The target was the phosphopantetheine-binding protein of Fibrisoma montanum.

Target sequence: MVHRLASIFEDMGIPASKLTDDADLTSQLELDELDLVNLQLQIELVFSLYLTNQQWSTIRTVGQLRQTLTHRTRKGMKIKAL

Starting antibody Fv, numbered sequentially along each chain: VH: QVQLQESGPGLVKPSETLSLTCTVSGGSISNGKLNWGWIRQPPGKGLEWIGSILHTGITVYNPSLKSRVTISVDTSKNQFSLKMNSMTAADTAVYYCARKNFLRVISGGGQYRSALDYWGQGTLVTVSS VL: QSALTQPPSVSGAPGQRVAISCTGSSAKIINGRSVHWYQQLPRTAPKLLIYGTSSRPSGVPDRFSGSQSGTSASLVITGLQPEDEADYFCQSYDSSTGPPVFGTGTKVTVL

The predicted pose of the binder on its target:
Amino acid sequence: MVHRLASIFEDMGIPASKLTDDADLTSQLELDELDLVNLQLQIELVFSLYLTNQQWSTIRTVGQLRQTLTHRTRKGMKIKAL
Amino acid sequence: QVQLQESGPGLVKPSETLSLTCTVSGGSISNGKLNWGWIRQPPGKGLEWIGSILHTGITVYNPSLKSRVTISVDTSKNQFSLKMNSMTAADTAVYYCARKNFLRVISGGGQYRSALDYWGQGTLVTVSS
Amino acid sequence: QSALTQPPSVSGAPGQRVAISCTGSSAKIINGRSVHWYQQLPRTAPKLLIYGTSSRPSGVPDRFSGSQSGTSASLVITGLQPEDEADYFCQSYDSSTGPPVFGTGTKVTVL
């Protein structure tokens, strides 16, 4: 989970050391519109998820992103186990 | 040393399509840390961002231009391109290609800031009726 | 419409200090985002002069400095030289996930 997300950011040129929970994606990591589109697509690919525009728009920080991915991964694992 | 160079016709008739190419030398366009953009400047006026592209083909566009703009990339030629449909006299401008990079700030614990660190020379495109 | 407002022109004699302001048309444009500065010499392309509000790329003299407070940013040129005569543009991003936004530009004249 955390390792795969860190790899996405590293591939975008953002070192893992910058991925604190309170790191704001725009004001602190300075991702622009293209970066955020790319980030969403890479997350959806790597984690095999869909994020609606509404869900994506609520995510401001790396911590919020981790929370969203943890919740979606646990929900997906429960479904598969049944 | 990275260099960007615009190429294409300098004269376009009204209602026709502008087609420009930016050739990158001294560095690879296939780099996930970089974005590539088109910016224009009407004579004697300010700068307007048109759109940007990643080497994977992912694009974003200026909403005011999006309906008539297409940006594409050809990584085998180390190039990216602009097409703009339905040209009018208001589109007469110098067109620049530029590179966005994450640049390290020496102070502040290794923070990065994104800026347009290399620009092409620009090419004047005149739309003449 | 999102724009960064700059004075249309400033002037100074050689050796003097000039300052160029860059102000968001709303509090949301600059607040929370870095500001970058580009120098455009006559009949040339813009060149990155200041990034991340106050950082200079290699080759930019230390007489160029930048700062930011609230919804405003400033470029200061000390020891003004004739070769500094150019247009200067600030650039930031819309405060949300919006596109890059350029300032209106300032012509610096060396008297």

All structures and binding outcomes described here were computed by a model, and none was measured in an experiment.

## Mutant 1: heavy G32M, N35I and L54W

Heavy G32M, N35I and L54W together ranked worse than the parent, the best design so far. In the parent, heavy N35 and L54 lay against target L34 on a helix, with heavy L54 also reaching target N38, while heavy G32 grazed target D11 and M12. Larger side chains may have crowded this surface, but the mutant could not be placed reliably on the target.

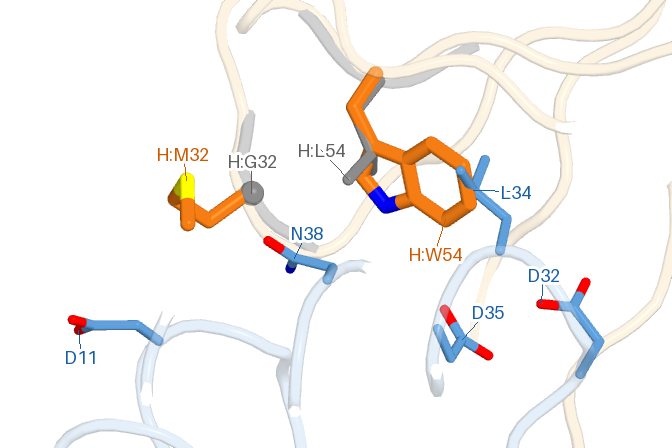
Heavy L54W and G32M overlaid on the parent's pose near target D11, D32, L34, D35 and N38, with old side chains gray, new ones orange and target residues blue. The close-ups each come from a single predicted structure, whose polar contacts are dashed; the discussion ignores those that don't recur across predictions.

## Mutant 2: light Y93K

Light Y93K was predicted to be harmful. The tyrosine, in CDR-L3, had rested against target D32. Lysine might seem a natural partner for an aspartate, but no dependable binding pose emerged, suggesting that the ring's broad surface mattered more than an opposite charge.

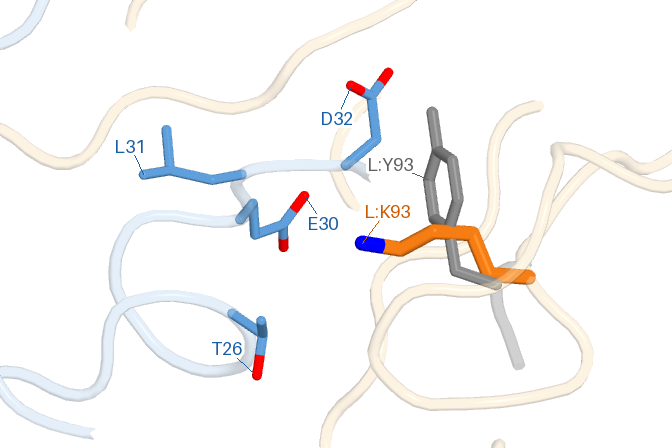
Light Y93K with target T26, E30, L31 and D32.

## Mutant 3: heavy I58T, T59Y and R113Q

Combining heavy I58T, T59Y and R113Q was predicted to destabilize the complex. Heavy I58 in CDR-H2 had covered target L34, V37, N38 and L41, heavy T59 had hardly reached the target, and heavy R113 had formed a salt bridge with target E30. Threonine would cover that largely hydrophobic patch less well, but with three substitutions and an uncertain pose, the cause remained open.

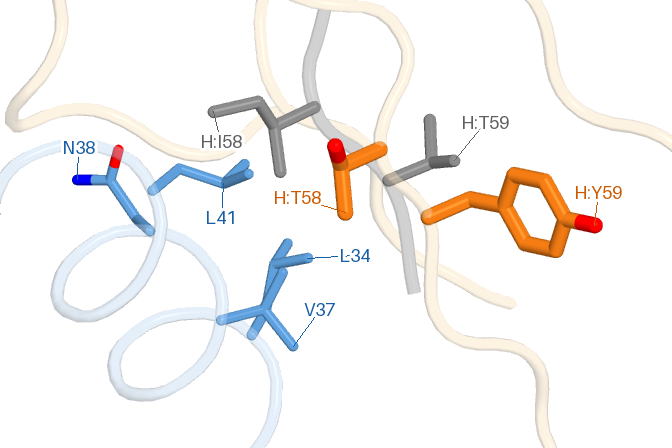
Heavy I58T and T59Y with target L34, V37, N38 and L41.

## Mutant 4: light G98I

Light G98I came out behind in the prediction. This CDR-L3 glycine had only brushed target E33. The mutant's pose was unresolved, though a branched, nonpolar side chain plausibly fitted poorly beside so acidic a surface.

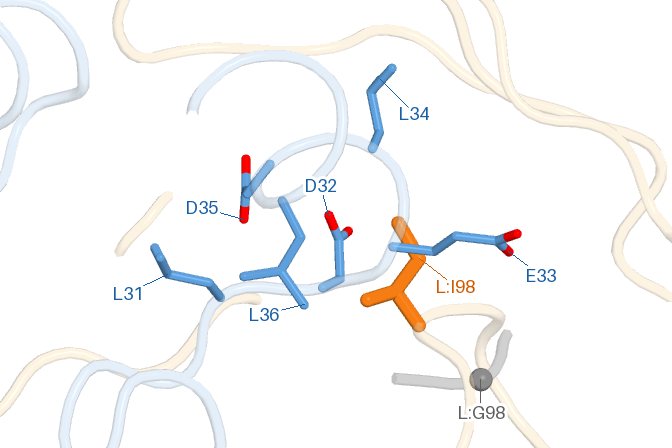
Light G98I overlaid on the parent's pose beside target L31 through L36.

## Mutant 5: light Y93G

With light Y93G, the design ranked worse. Glycine removed the side chain that had met target D32, and the model found no convincing placement. Since lysine had also fared poorly here, the likely common cause was loss of the aromatic ring.

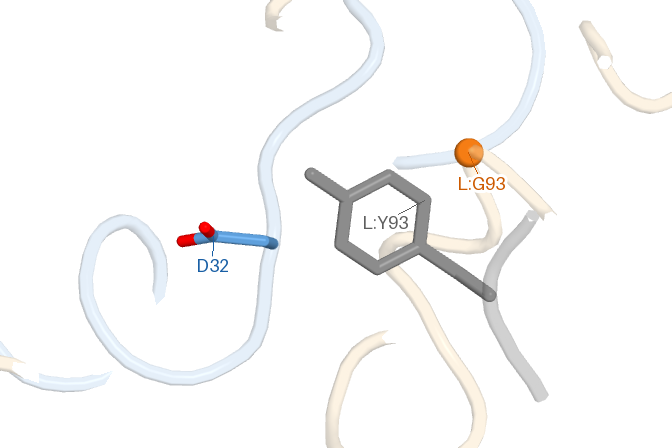
Light Y93G overlaid on the parent's pose beside target D32.

## Mutant 6: light S96G

Light S96G was predicted to be harmless but no improvement, so the parent was kept. Serine and glycine both made only marginal contact with target T26. Light R33 lost its hydrogen bond to the backbone of target L31, at no apparent cost.

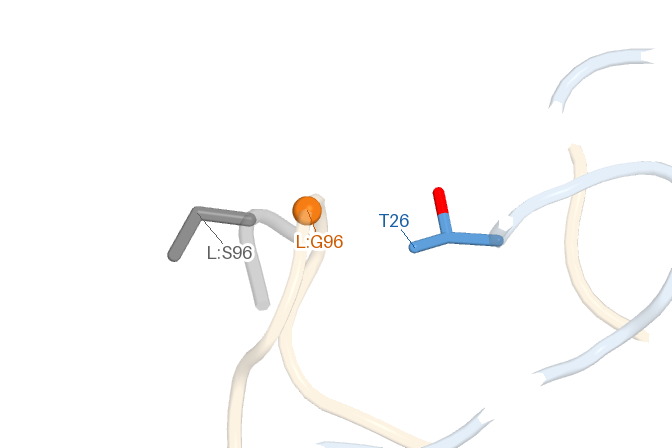
Light S96G with target T26.

## Mutant 7: light R33L

The prediction put light R33L behind the parent. In CDR-L1, the arginine had leaned on target T26 and donated hydrogen bonds to the backbone of target T26 and L31. A leucine side chain can form neither bond, which may explain the decline, although the mutant's pose was too uncertain to confirm this.

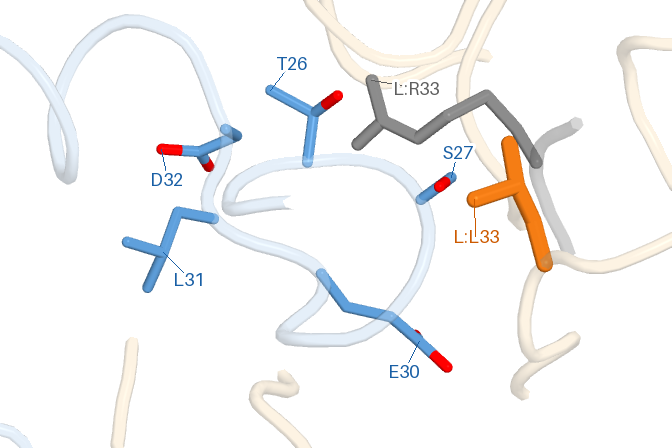
Light R33L with target T26, S27, E30, L31 and D32.

## Mutant 8: heavy K33F and S52Y, light R33L

Heavy K33F and S52Y, joined by light R33L, were predicted to be harmful. Heavy K33 had lain across target M12 and G13, while heavy S52 had skimmed target L34. No reliable pose was obtained, and because light R33L was unfavorable alone, the heavy substitutions could not be judged separately.

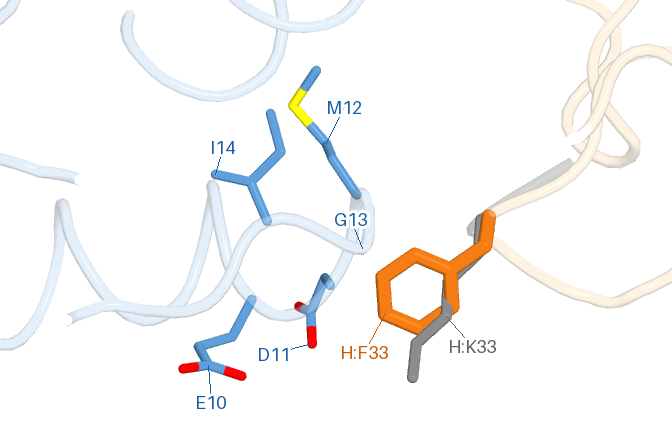
Heavy K33F overlaid on the parent's pose beside target E10 through I14.

## Mutant 9: heavy L54H, V60H and F102K

The mutant carrying heavy L54H, V60H and F102K ranked worse. Heavy L54 and V60 had flanked target L34, and heavy F102 in CDR-H3 had touched target D35. Two polar histidines may have made poor neighbors for the target leucine, but the pose was undetermined and any of the three substitutions could have contributed.

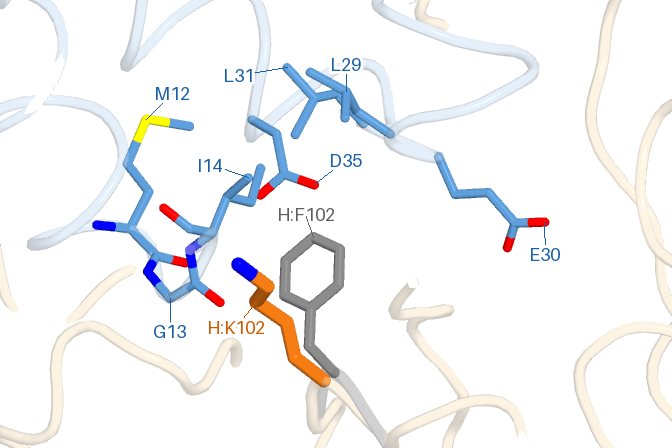
Heavy F102K overlaid on the parent's pose near target M12 to I14, L29 to L31, and D35.

## Mutant 10: heavy V60T

Heavy V60T was predicted to destabilize the complex severely. The valine had packed against target E33 and L34, whereas the mutant had no trustworthy pose. Threonine has nearly the same shape, with a hydroxyl replacing one methyl, so the position appeared to need nonpolar character as well as a suitable size.

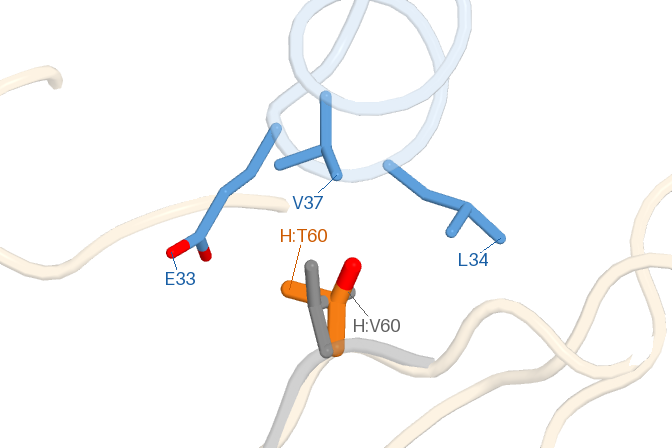
Heavy V60T overlaid on the parent's pose near target E33, L34 and V37.

## Mutant 11: heavy R113S

Heavy R113S ranked better and became the new parent. The arginine's salt bridge and packing with target E30 gave way to a serine hydrogen bond with the same residue. Heavy F102 gained contact with target E30, while heavy L54 lost contact with target L34. The shorter side chain may have let CDR-H3 settle around the glutamate, a reminder that a salt bridge is not always the best use of a position.

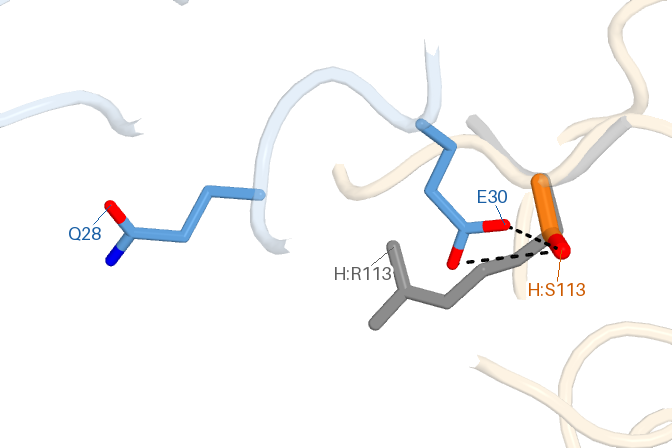
Heavy R113S with target Q28 and E30.

## Mutant 12: heavy F102R

Heavy F102R came out far ahead in the prediction and was carried forward. Phenylalanine had sat against target E30 and D35, both acidic. Arginine instead lay along target I14 and hydrogen-bonded to the backbone of target L29. Heavy K100 also gained packing against target D32, and the backbones of heavy G109 and G110 bonded to target K18. Arginine probably suited this site by pairing a long aliphatic stem with a positive, hydrogen-bonding tip.

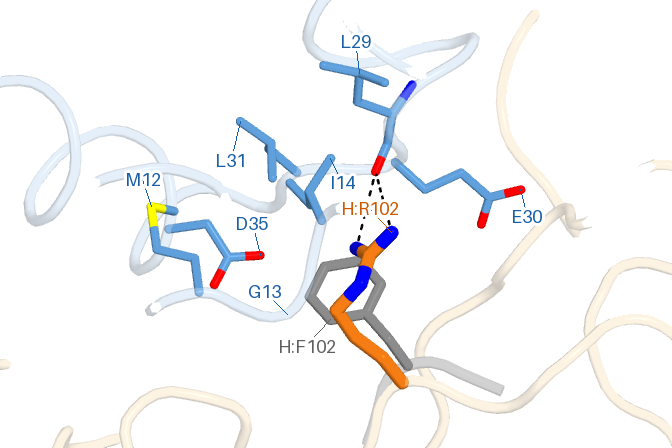
Heavy F102R with target M12 to I14, L29 to L31, and D35.

## Mutant 13: heavy S52F and L54I, light R33Y

Heavy S52F and L54I with light R33Y ranked about level with the parent and were not retained. Heavy F52 remained peripheral, while heavy I54 added contact with target L34. Light Y33 kept the hydrogen bond to the target L31 backbone and spread over target T26, E30 and L31.

Nearby, the salt bridge to target D35 passed from heavy K100 to heavy R102, whose hydrogen bond moved from the backbone of target L29 to that of target M12. Gains and losses may simply have cancelled.

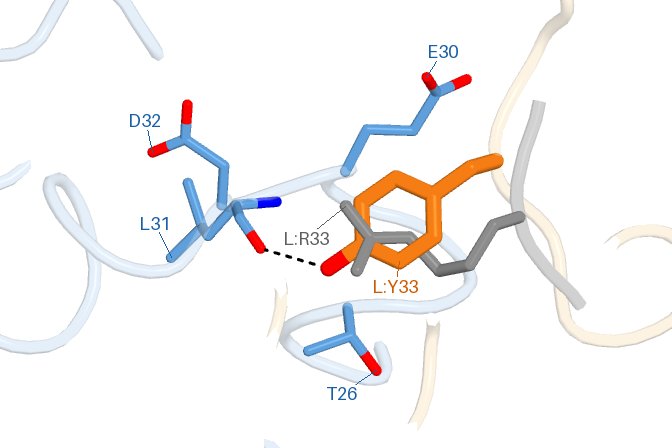
Light R33Y with target T26, E30, L31 and D32.

## Mutant 14: heavy G32S, light G98N and P99Y

Heavy G32S plus light G98N and P99Y was predicted to be helpful, and all three entered the parent. Each replaced a residue that had scarcely reached the target. Heavy S32 now hydrogen-bonded to the backbone of target D11. Light N98 nestled against target D32 and E33, making a backbone-to-backbone hydrogen bond with the latter, and light Y99 also met target E33. Together these contacts seemed to outweigh the one lost between light T97 and target L36, though no single substitution could be credited.

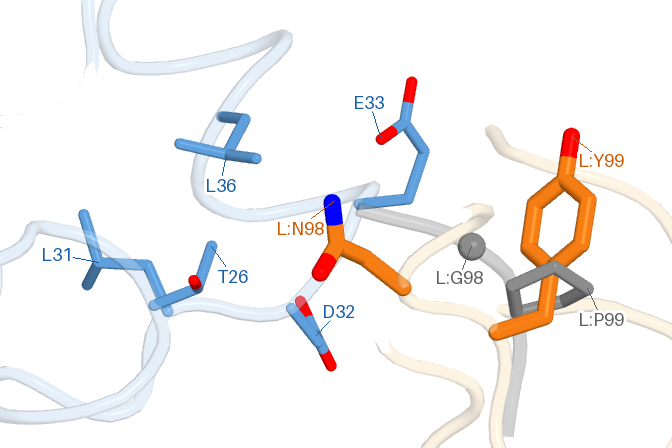
Light G98N and P99Y with target T26, L31, D32, E33 and L36.

## Mutant 15: heavy I53H, L54I and Y112H

Heavy I53H, L54I and Y112H left the design far behind in the prediction. Heavy I54 again added contact with target L34, while heavy positions 53 and 112 made only glancing contacts before and after. The contacts did not explain so large a drop.

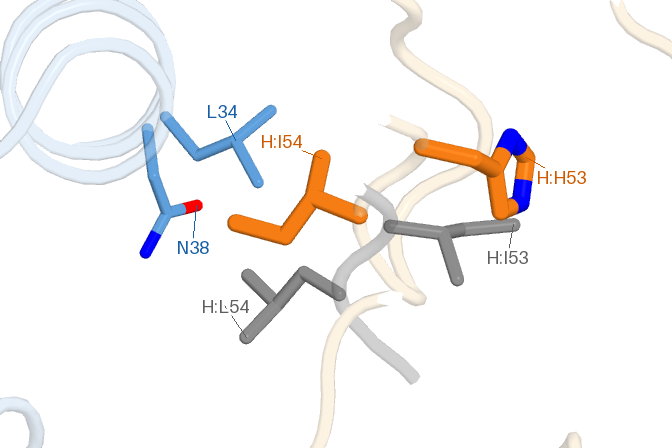
Heavy L54I and I53H with target L34 and N38.

## Mutant 16: heavy V60I and R102A, light Y99N

Heavy V60I and R102A with light Y99N ranked far worse. Heavy I60 preserved the valine's contacts, but heavy A102 gave up the arginine's packing against target G13 and I14 and its bond to the target L29 backbone. Light N99 only grazed target E33, and heavy S113 lost its hydrogen bond to target E30, although light N98 gained one to the target L31 backbone. Removing the arginine was the likeliest cause, but was not tested alone.

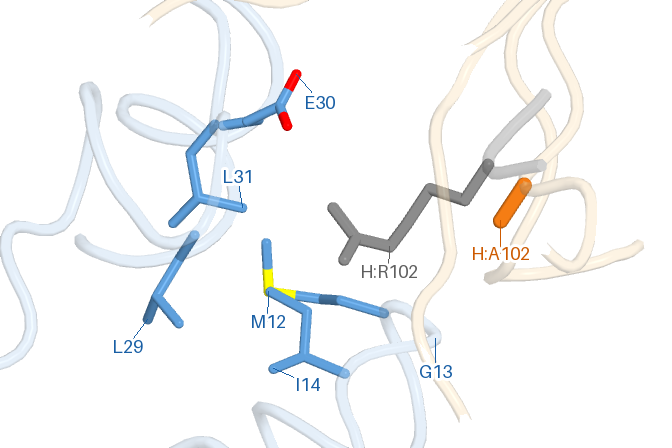
Heavy R102A with target M12 to I14 and L29 to L31.

## The final design and what the predictions favored

The best design was mutant 14, which ranked far better than the start. It carried heavy G32S, F102R and R113S, and light G98N and P99Y.

Final sequence: VH: QVQLQESGPGLVKPSETLSLTCTVSGGSISNSKLNWGWIRQPPGKGLEWIGSILHTGITVYNPSLKSRVTISVDTSKNQFSLKMNSMTAADTAVYYCARKNRLRVISGGGQYSSALDYWGQGTLVTVSS VL: QSALTQPPSVSGAPGQRVAISCTGSSAKIINGRSVHWYQQLPRTAPKLLIYGTSSRPSGVPDRFSGSQSGTSASLVITGLQPEDEADYFCQSYDSSTNYPVFGTGTKVTVL

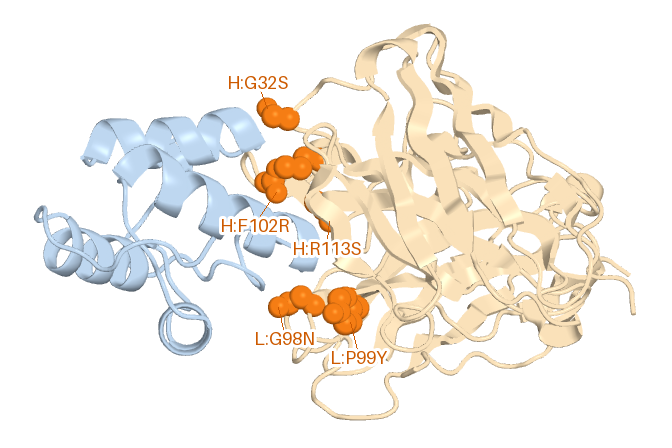
The final complex, with the target pale blue, the antibody pale orange and side chains that differ from the start as orange spheres.

Around the target's acidic stretch, the predictions favored well-placed polar side chains. The clearest cases were arginine at heavy 102, reaching target I14 and the L29 backbone, and a small hydrogen-bonding serine at heavy 113, facing target E30. Heavy K100 supplied salt bridges to target D32 and D35, and light Y93 an aromatic surface against target D32. Heavy S32, light N98 and light Y99 were favored as a group. On the helix bearing target L34, V37 and L41, the preference appeared to be for aliphatic side chains at heavy 58 and 60, with the firmer evidence at 60.

The predictions argued against threonine at heavy 60, losing the ring at light 93, and branched hydrophobic residues at light 33 or 98. They also gave no general reward for positive charge: despite the target's acidic surface, it was favored only where the side chain appeared to fit.